Side-chain swaps in a nanobody against a carboxymuconolactone decarboxylase family protein

The starting design is a nanobody that rests its three binding loops, CDR1, CDR2 and CDR3, on a mostly helical surface of a carboxymuconolactone decarboxylase family protein from Bacteroidota.

Target: MNNNSLQTFVDEAPEVQKAYAEFIKSLIADKGLDNKTKQLIYIGMKMIADDERAVKMHVLMAKNTGATRDEVKTTVLLGLSVIGMKAVSKYLPLVLESFDEN

Starting nanobody: QVQLQESGGGLVQAGGSLRLSCAASGRTDSLFFMGWFRQAPGKEREFVTAIFYNGEVLNYADSVKGRFTISRDNAKNTAYLQMNSLKPEDTAVYYCAGSLDFFGGGEEDFVYWGQGTQVTVSS

Here is the predicted structure of the unmutated complex.
């Protein structure tokens, strides 16, 4: 979904969008897991959802919170058991390239 | 809808400093990221840095790491770019940008753009 669809959300349903933003902020504030662990989990979940842009962003945030290249690599490799070879044919190079360029 | 207005650009000698400001107005409560991009003459616009609403910096372009610092004051809906140790290659129009997307920090995820402020660094 592109950035124009988010603007439509704000324009057409501002109260719902505000509530959604507050909900997202509460998930970010939850302390059940540290920030690195949350980012690695988001890489995995967004890979399964096939959301390439979100995966790239979470790789960057994971690195900024101290994740290693091996930790990010392993997170993607776990996808082999869930989405099969797409985890390595699409996401492994995408994730490692994103990590190495930042 | 959100409007972004940059200020603080100008002419400065190499080694000098400038502080850019970006004031956001309108429906700012969903601006998950505020960031800075720049475009030098004859070059494509490039990412400089972005900051998440909670104060976490997303990253800095390698060319500015250690010299530039982004900050954000949510009470004023304003982002700042402190630019130190300026070099002639930092000469560019600097654009403030905003993203509504929690998951996106790339250029295509920024939907709000300011008009730009010129920074010129003389040798």
């Amino acid at each position: 979904m592109n950035n124009n669809s988010l603007q439509t959300f704000v324009d057409e349903a501002p109260e719902v969008q505000k509530a959604y933003a507050e909900f997202i902020k509460s998930l970010i504030a939850d302390k059940g897991l540290d920030n690195k662990t949350k980012q690695l989990i988001y890489i995995g979940m967004k890979m399964i959802a096939d959301d390439e842009r979100a995966v790239k962003m979470h790789v960057l945030m994971a690195k900024n919170t101290g994740a290693t290249r091996d930790e990010v690599k392993t997170t993607v490799l776990l996808g082999l058991s869930v989405i099969g070879m797409k985890a390595v044919s699409k996401y492994l190079p995408l994730v490692l390239e994103s990590f190495d360029e930042n | 809808q959100v409007q972004l207005q940059e200020s603080g650009g100008g002419l400065v000698q190499a080694g000098g400093s400038l502080r850019l400001s970006c004031a956001a107005s309108g429906r700012t409560d969903s601006l998950f990221f505020m960031g800075w991009f720049r475009q030098a003459p004859g070059k494509e616009r490039e990412f400089v840095t972005a900051i998440f609403y909670n104060g976490e910096v997303l990253n800095y372009a390698d060319s500015v790491k250690g010299r530039f610092t982004i900050s954000r004051d949510n009470a004023k809906n304003t982002a700042y770019l402190q630019m130190n140790s300026l070099k002639p290659e930092d000469t560019a129009v600097y654009y403030c940008a905003g993203s509504l997307d929690f998951f996106g920090g790339g250029e295509e995820d920024f939907v709000y753009w300011g008009q730009g402020t010129q920074v010129t660094v003389s040798s």

Residues are numbered sequentially along each chain, not by an antibody scheme. CDR1 lies along target Q17 to K25, CDR2 reaches target I28, L60 and N64, and CDR3 spreads from target L6 to Y42, K46, R53 and H58. All structures and binding effects here are computed, and only experiments could confirm them. Each mutant carries swaps in the nanobody and is built from, and compared with, the incumbent, the best design so far.

Y53M replaces a CDR2 tyrosine that leans on target K25 and I28. The swap is predicted to weaken binding and is dropped. No reliable pose emerges, but a flexible methionine may cover this patch less well than a flat ring.

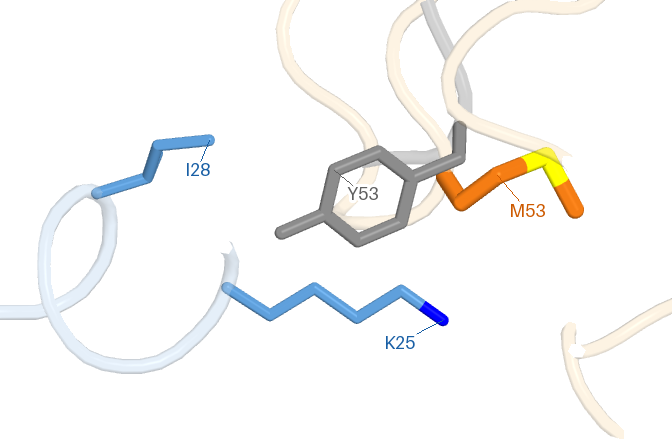
Y53M beside target K25 and I28, with the old side chain gray, the new one orange and target residues blue. The close-ups each come from a single predicted structure, whose polar contacts are dashed; a bond that most other predictions lack is treated as absent in the text.

L100V+F102Y alters CDR3, where L100 touches target L6 and V10, and F102 sits among target I24, I28, Y42 and H58. Predicted binding is stronger, and this mutant becomes the incumbent. V100 meets target V10 and Q17, while Y102 keeps the ring's contacts, adds target M61 and hydrogen-bonds to target Q39. A partner for the new hydroxyl could explain the gain, although neither swap is tested alone.

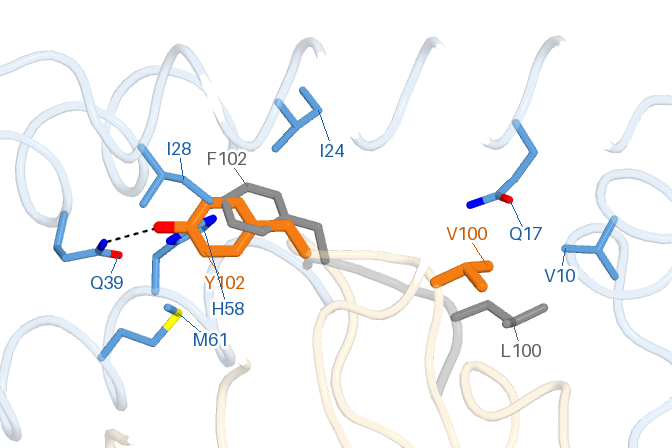
L100V+F102Y with target V10, Q17, I24, I28, Q39, H58 and M61.

F32V shrinks a CDR1 residue that covers target A21, I24, K25 and I28. It comes out behind in the prediction. Valine reaches only A21, so it is probably too short to span the helix face.

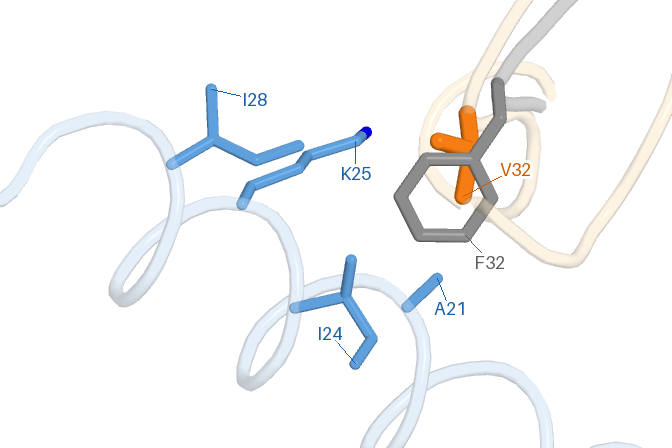
F32V with target A21, I24, K25 and I28.

S30D puts a charge on a CDR1 position that only grazes target Q17, A21 and K25. This is predicted to be harmful. D30 settles against target Q17 and K18, but binder L31 loses its backbone hydrogen bond to target K25, and binder F52 leaves target I28. These losses may outweigh the local gain.

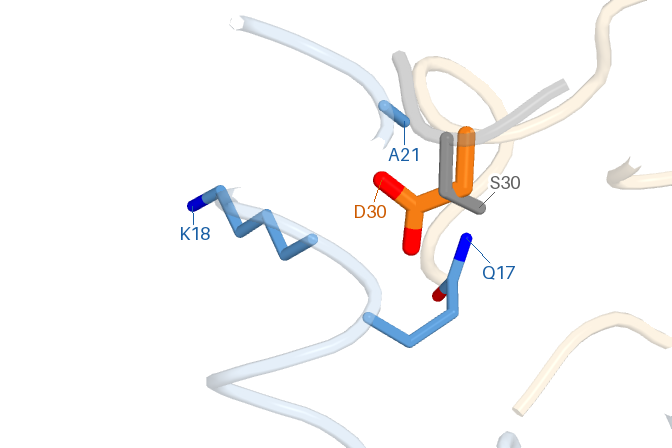
S30D with target Q17, K18 and A21.

Y53P exchanges the tyrosine resting on target K25 for proline. Predicted binding is far weaker, and the placement of the nanobody becomes uncertain. Besides removing the aromatic surface, proline may distort CDR2.

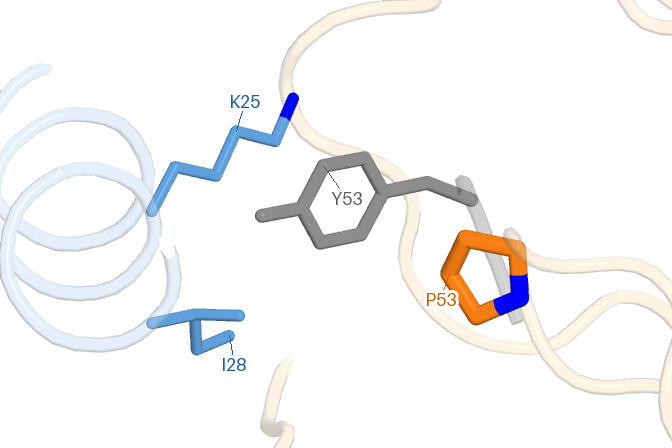
Y53P with target K25 and I28.

F32W enlarges the ring lying across target A21, I24, K25 and I28. It is predicted to destabilize the complex severely, leaving no dependable pose. Together with the valine result, this suggests a space about the size of phenylalanine.

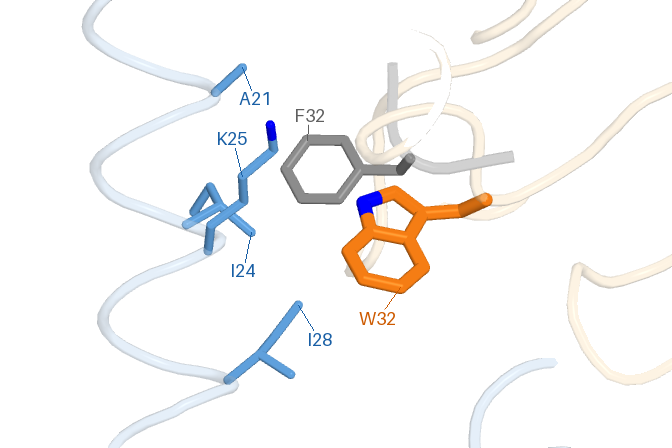
F32W with target A21, I24, K25 and I28.

N59I makes a CDR2 neighbor of target L60 hydrophobic. The swap is predicted to be harmless but offers no advantage, so the incumbent stays. Isoleucine touches target L60 and N102, apparently serving about as well as asparagine.

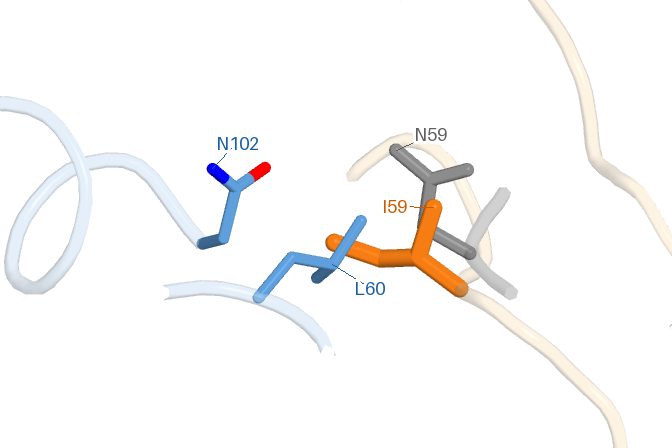
N59I with target L60 and N102.

F32L+L58D changes both the ring on target A21, I24, K25 and I28 and a CDR2 leucine that touches target M57 and L60, with a backbone hydrogen bond to target N64. The pair is predicted to weaken binding. With no trustworthy pose, lost aromatic contact and a charge on a hydrophobic patch both remain possible causes.

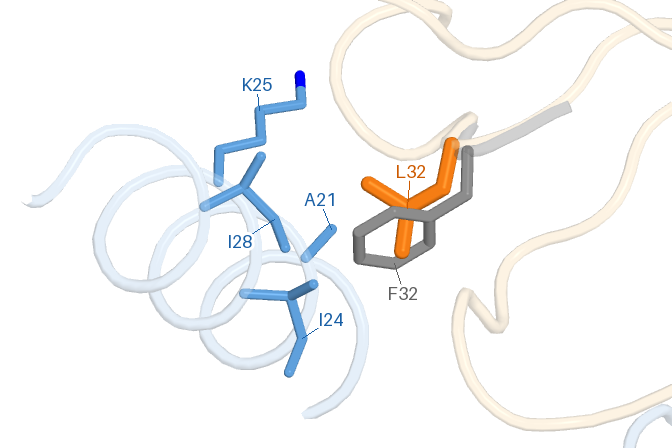
F32L with target A21, I24, K25 and I28.

In F33V+N59I, the old residues touch target M57 and L60, respectively. This mutant comes out behind in the prediction. V33, in CDR1, has no lasting contact, and I59 only brushes target L60 and N64. Since N59I alone is neutral, losing the F33 ring is the likelier cause.

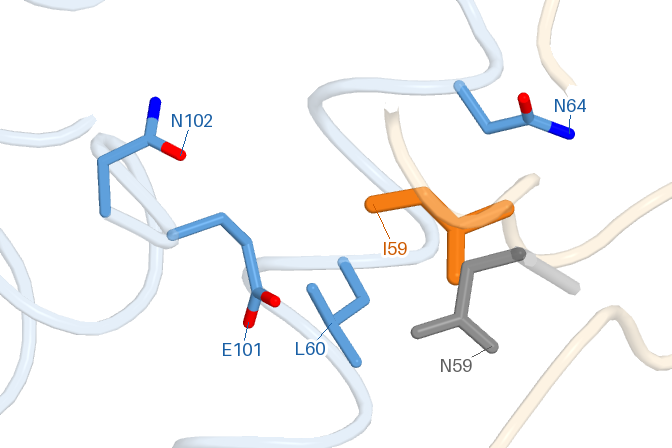
N59I with target L60, N64, E101 and N102.

L31D+V111L alters a CDR1 residue whose backbone bonds to target K25 and a CDR3 valine nestled against target L6, Q7 and V10. The combination is predicted to be very harmful, and the complex cannot be modelled with confidence. Aspartate might unsettle CDR1, or leucine might crowd the target helix.

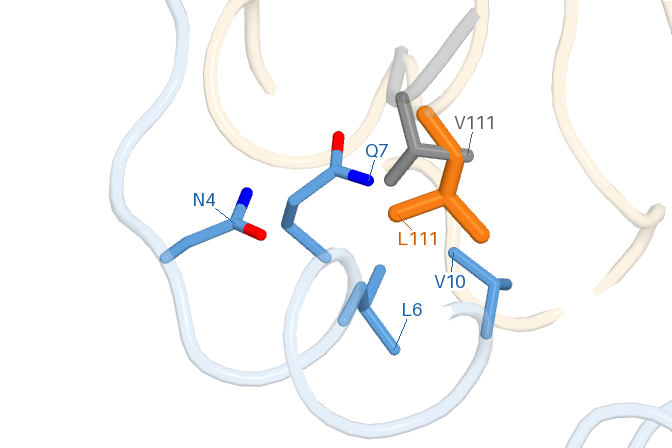
V111L laid onto the earlier design's pose, with target N4, L6, Q7 and V10.

R27H+F103V replaces a CDR1 arginine lying against target K18 and a CDR3 ring surrounded by target I24, Y42, K46 and H58. Predicted binding is essentially unchanged, and neither swap is kept. H27 makes no persistent contact, whereas V103 still touches I24, Y42 and K46 and forms a backbone hydrogen bond to H58. Position 103 seems not to require a ring.

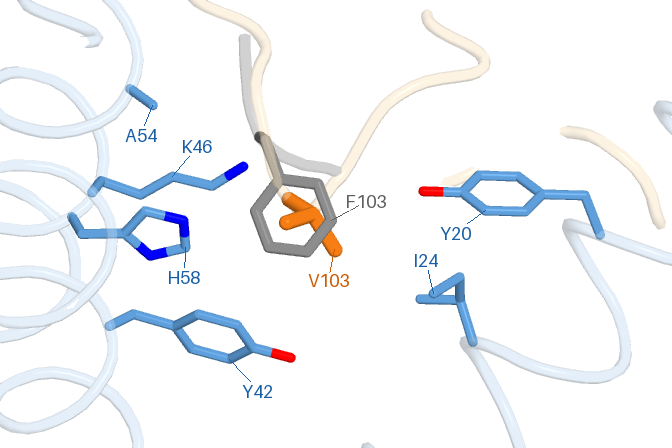
F103V with target Y20, I24, Y42, K46, A54 and H58.

F110Y adds a hydroxyl to a CDR3 residue whose backbone bonds to target N2. It is predicted to be helpful and joins the incumbent. Y110 has no consistent target contact in this model, so the contacts do not explain the gain.

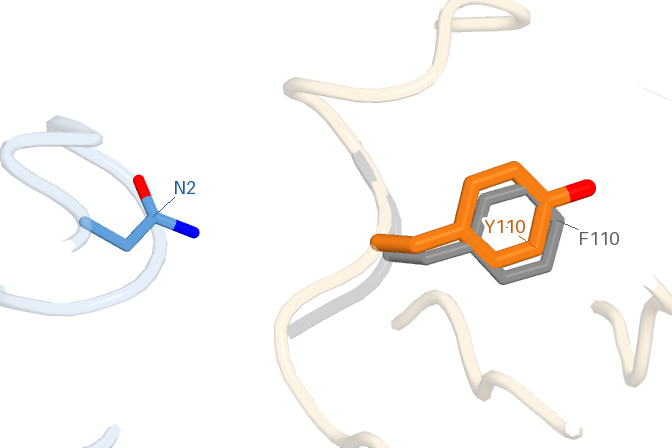
F110Y with target N2.

F103E puts an acid in place of the ring among target I24, Y42, K46 and H58. The swap is predicted to strengthen binding greatly and is carried forward. E103 forms a salt bridge with target K46, a hydrogen bond to H58 and a backbone hydrogen bond to R53, while touching A54, M57 and H58. The carboxylate probably satisfies polar target groups in a way that phenylalanine and valine side chains cannot.

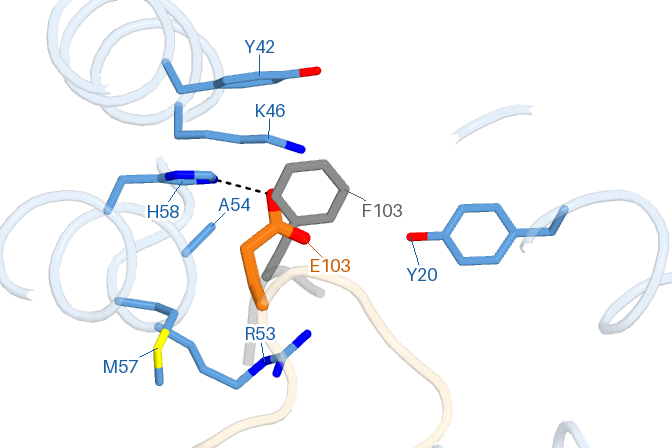
F103E with target Y20, Y42, K46, R53, A54, M57 and H58.

S30N+D101E lengthens two side chains. S30 now bonds through its backbone to target Q17, while D101 in CDR3 touches target L6, hydrogen-bonds to Y20 and forms a salt bridge with R53. Predicted binding is weaker. N30 still bonds to Q17, but E101 retains only L6. The longer acid may overshoot its partners, though S30N could also contribute.

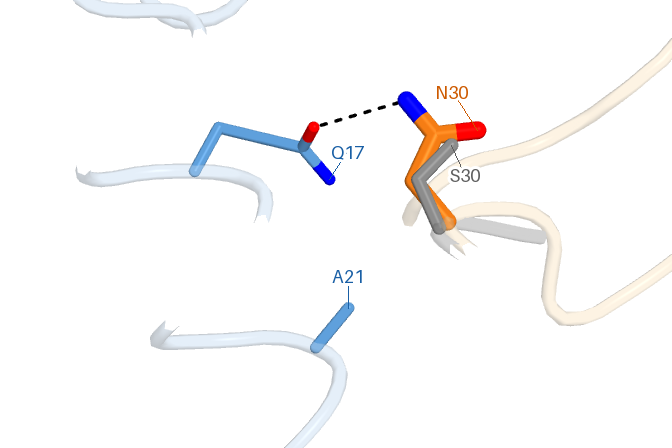
S30N with target Q17 and A21.

Y53W+D101L enlarges the ring on target K25 and I28 and removes the acid next to target L6, Y20 and R53. It falls far behind in the prediction. W53 keeps the tyrosine's neighbors, while L101 touches only L6. Losing the bonds to Y20 and R53 is again a plausible cause, but a cost from tryptophan cannot be excluded.

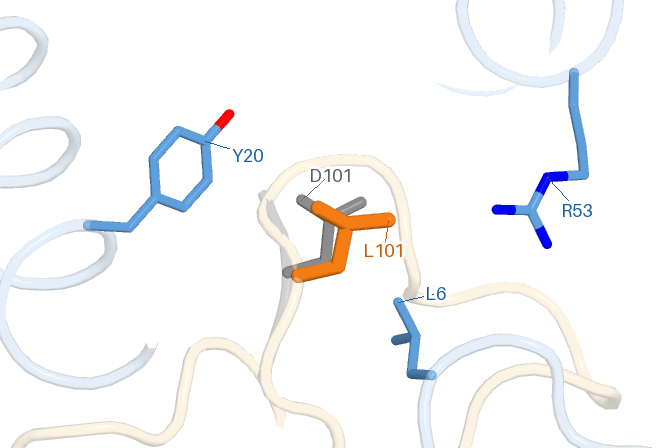
D101L with target L6, Y20 and R53.

Y110E replaces the tyrosine whose backbone now bonds to target N4. It is predicted to destabilize the complex greatly and is discarded. E110 gains a salt bridge with target R53, yet binder L31 loses its bond to target K25 and binder F33 leaves target M61. The ring may support the shape of CDR3, and R53, already paired with binder D101 and D109, may have little use for another acid.

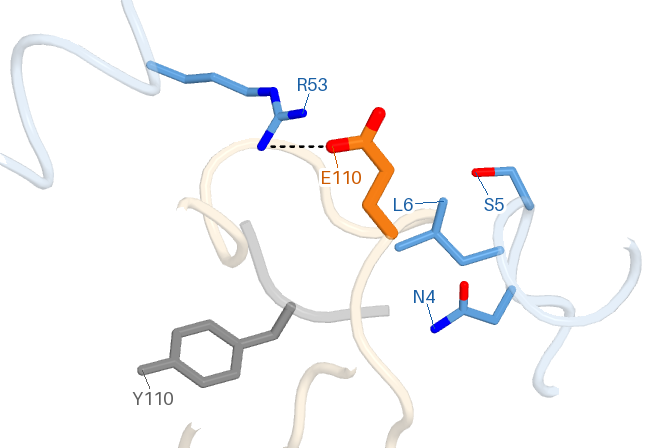
Y110E with the old binder laid onto the new pose, beside target N4, S5, L6 and R53.

The best design overall is L100V+F102Y+F103E+F110Y. Its predicted binding is far stronger than that of the start, and its interface is modelled with confidence.

Final nanobody: QVQLQESGGGLVQAGGSLRLSCAASGRTDSLFFMGWFRQAPGKEREFVTAIFYNGEVLNYADSVKGRFTISRDNAKNTAYLQMNSLKPEDTAVYYCAGSVDYEGGGEEDYVYWGQGTQVTVSS

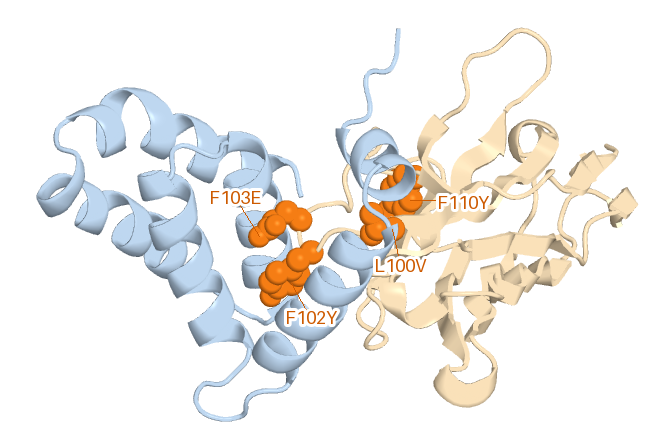
The whole final complex, with the target pale blue, the binder pale orange and side chains that differ from the start as orange spheres.

Against this target, the predictions favor precisely placed acids in CDR3: glutamate at binder position 103 for target K46 and H58, and probably the shorter aspartate at 101 for target Y20 and R53. Between them, tyrosine at 102 combines hydrophobic contact with a hydrogen bond to target Q39, and is favored together with valine at 100.

Around this center, the predictions favor aromatic residues: binder F32 and Y53 on the target helix from A21 to I28, F33 near target M57 and M61, and tyrosine at 110. Binder L58 and V111 supply further hydrophobic contacts, though neither is tested alone, and position 59 accepts asparagine or isoleucine. The changes to avoid are shrinking or enlarging F32, stripping the ring from 33, 53 or 110, and adding an acid merely because a positive target residue lies nearby.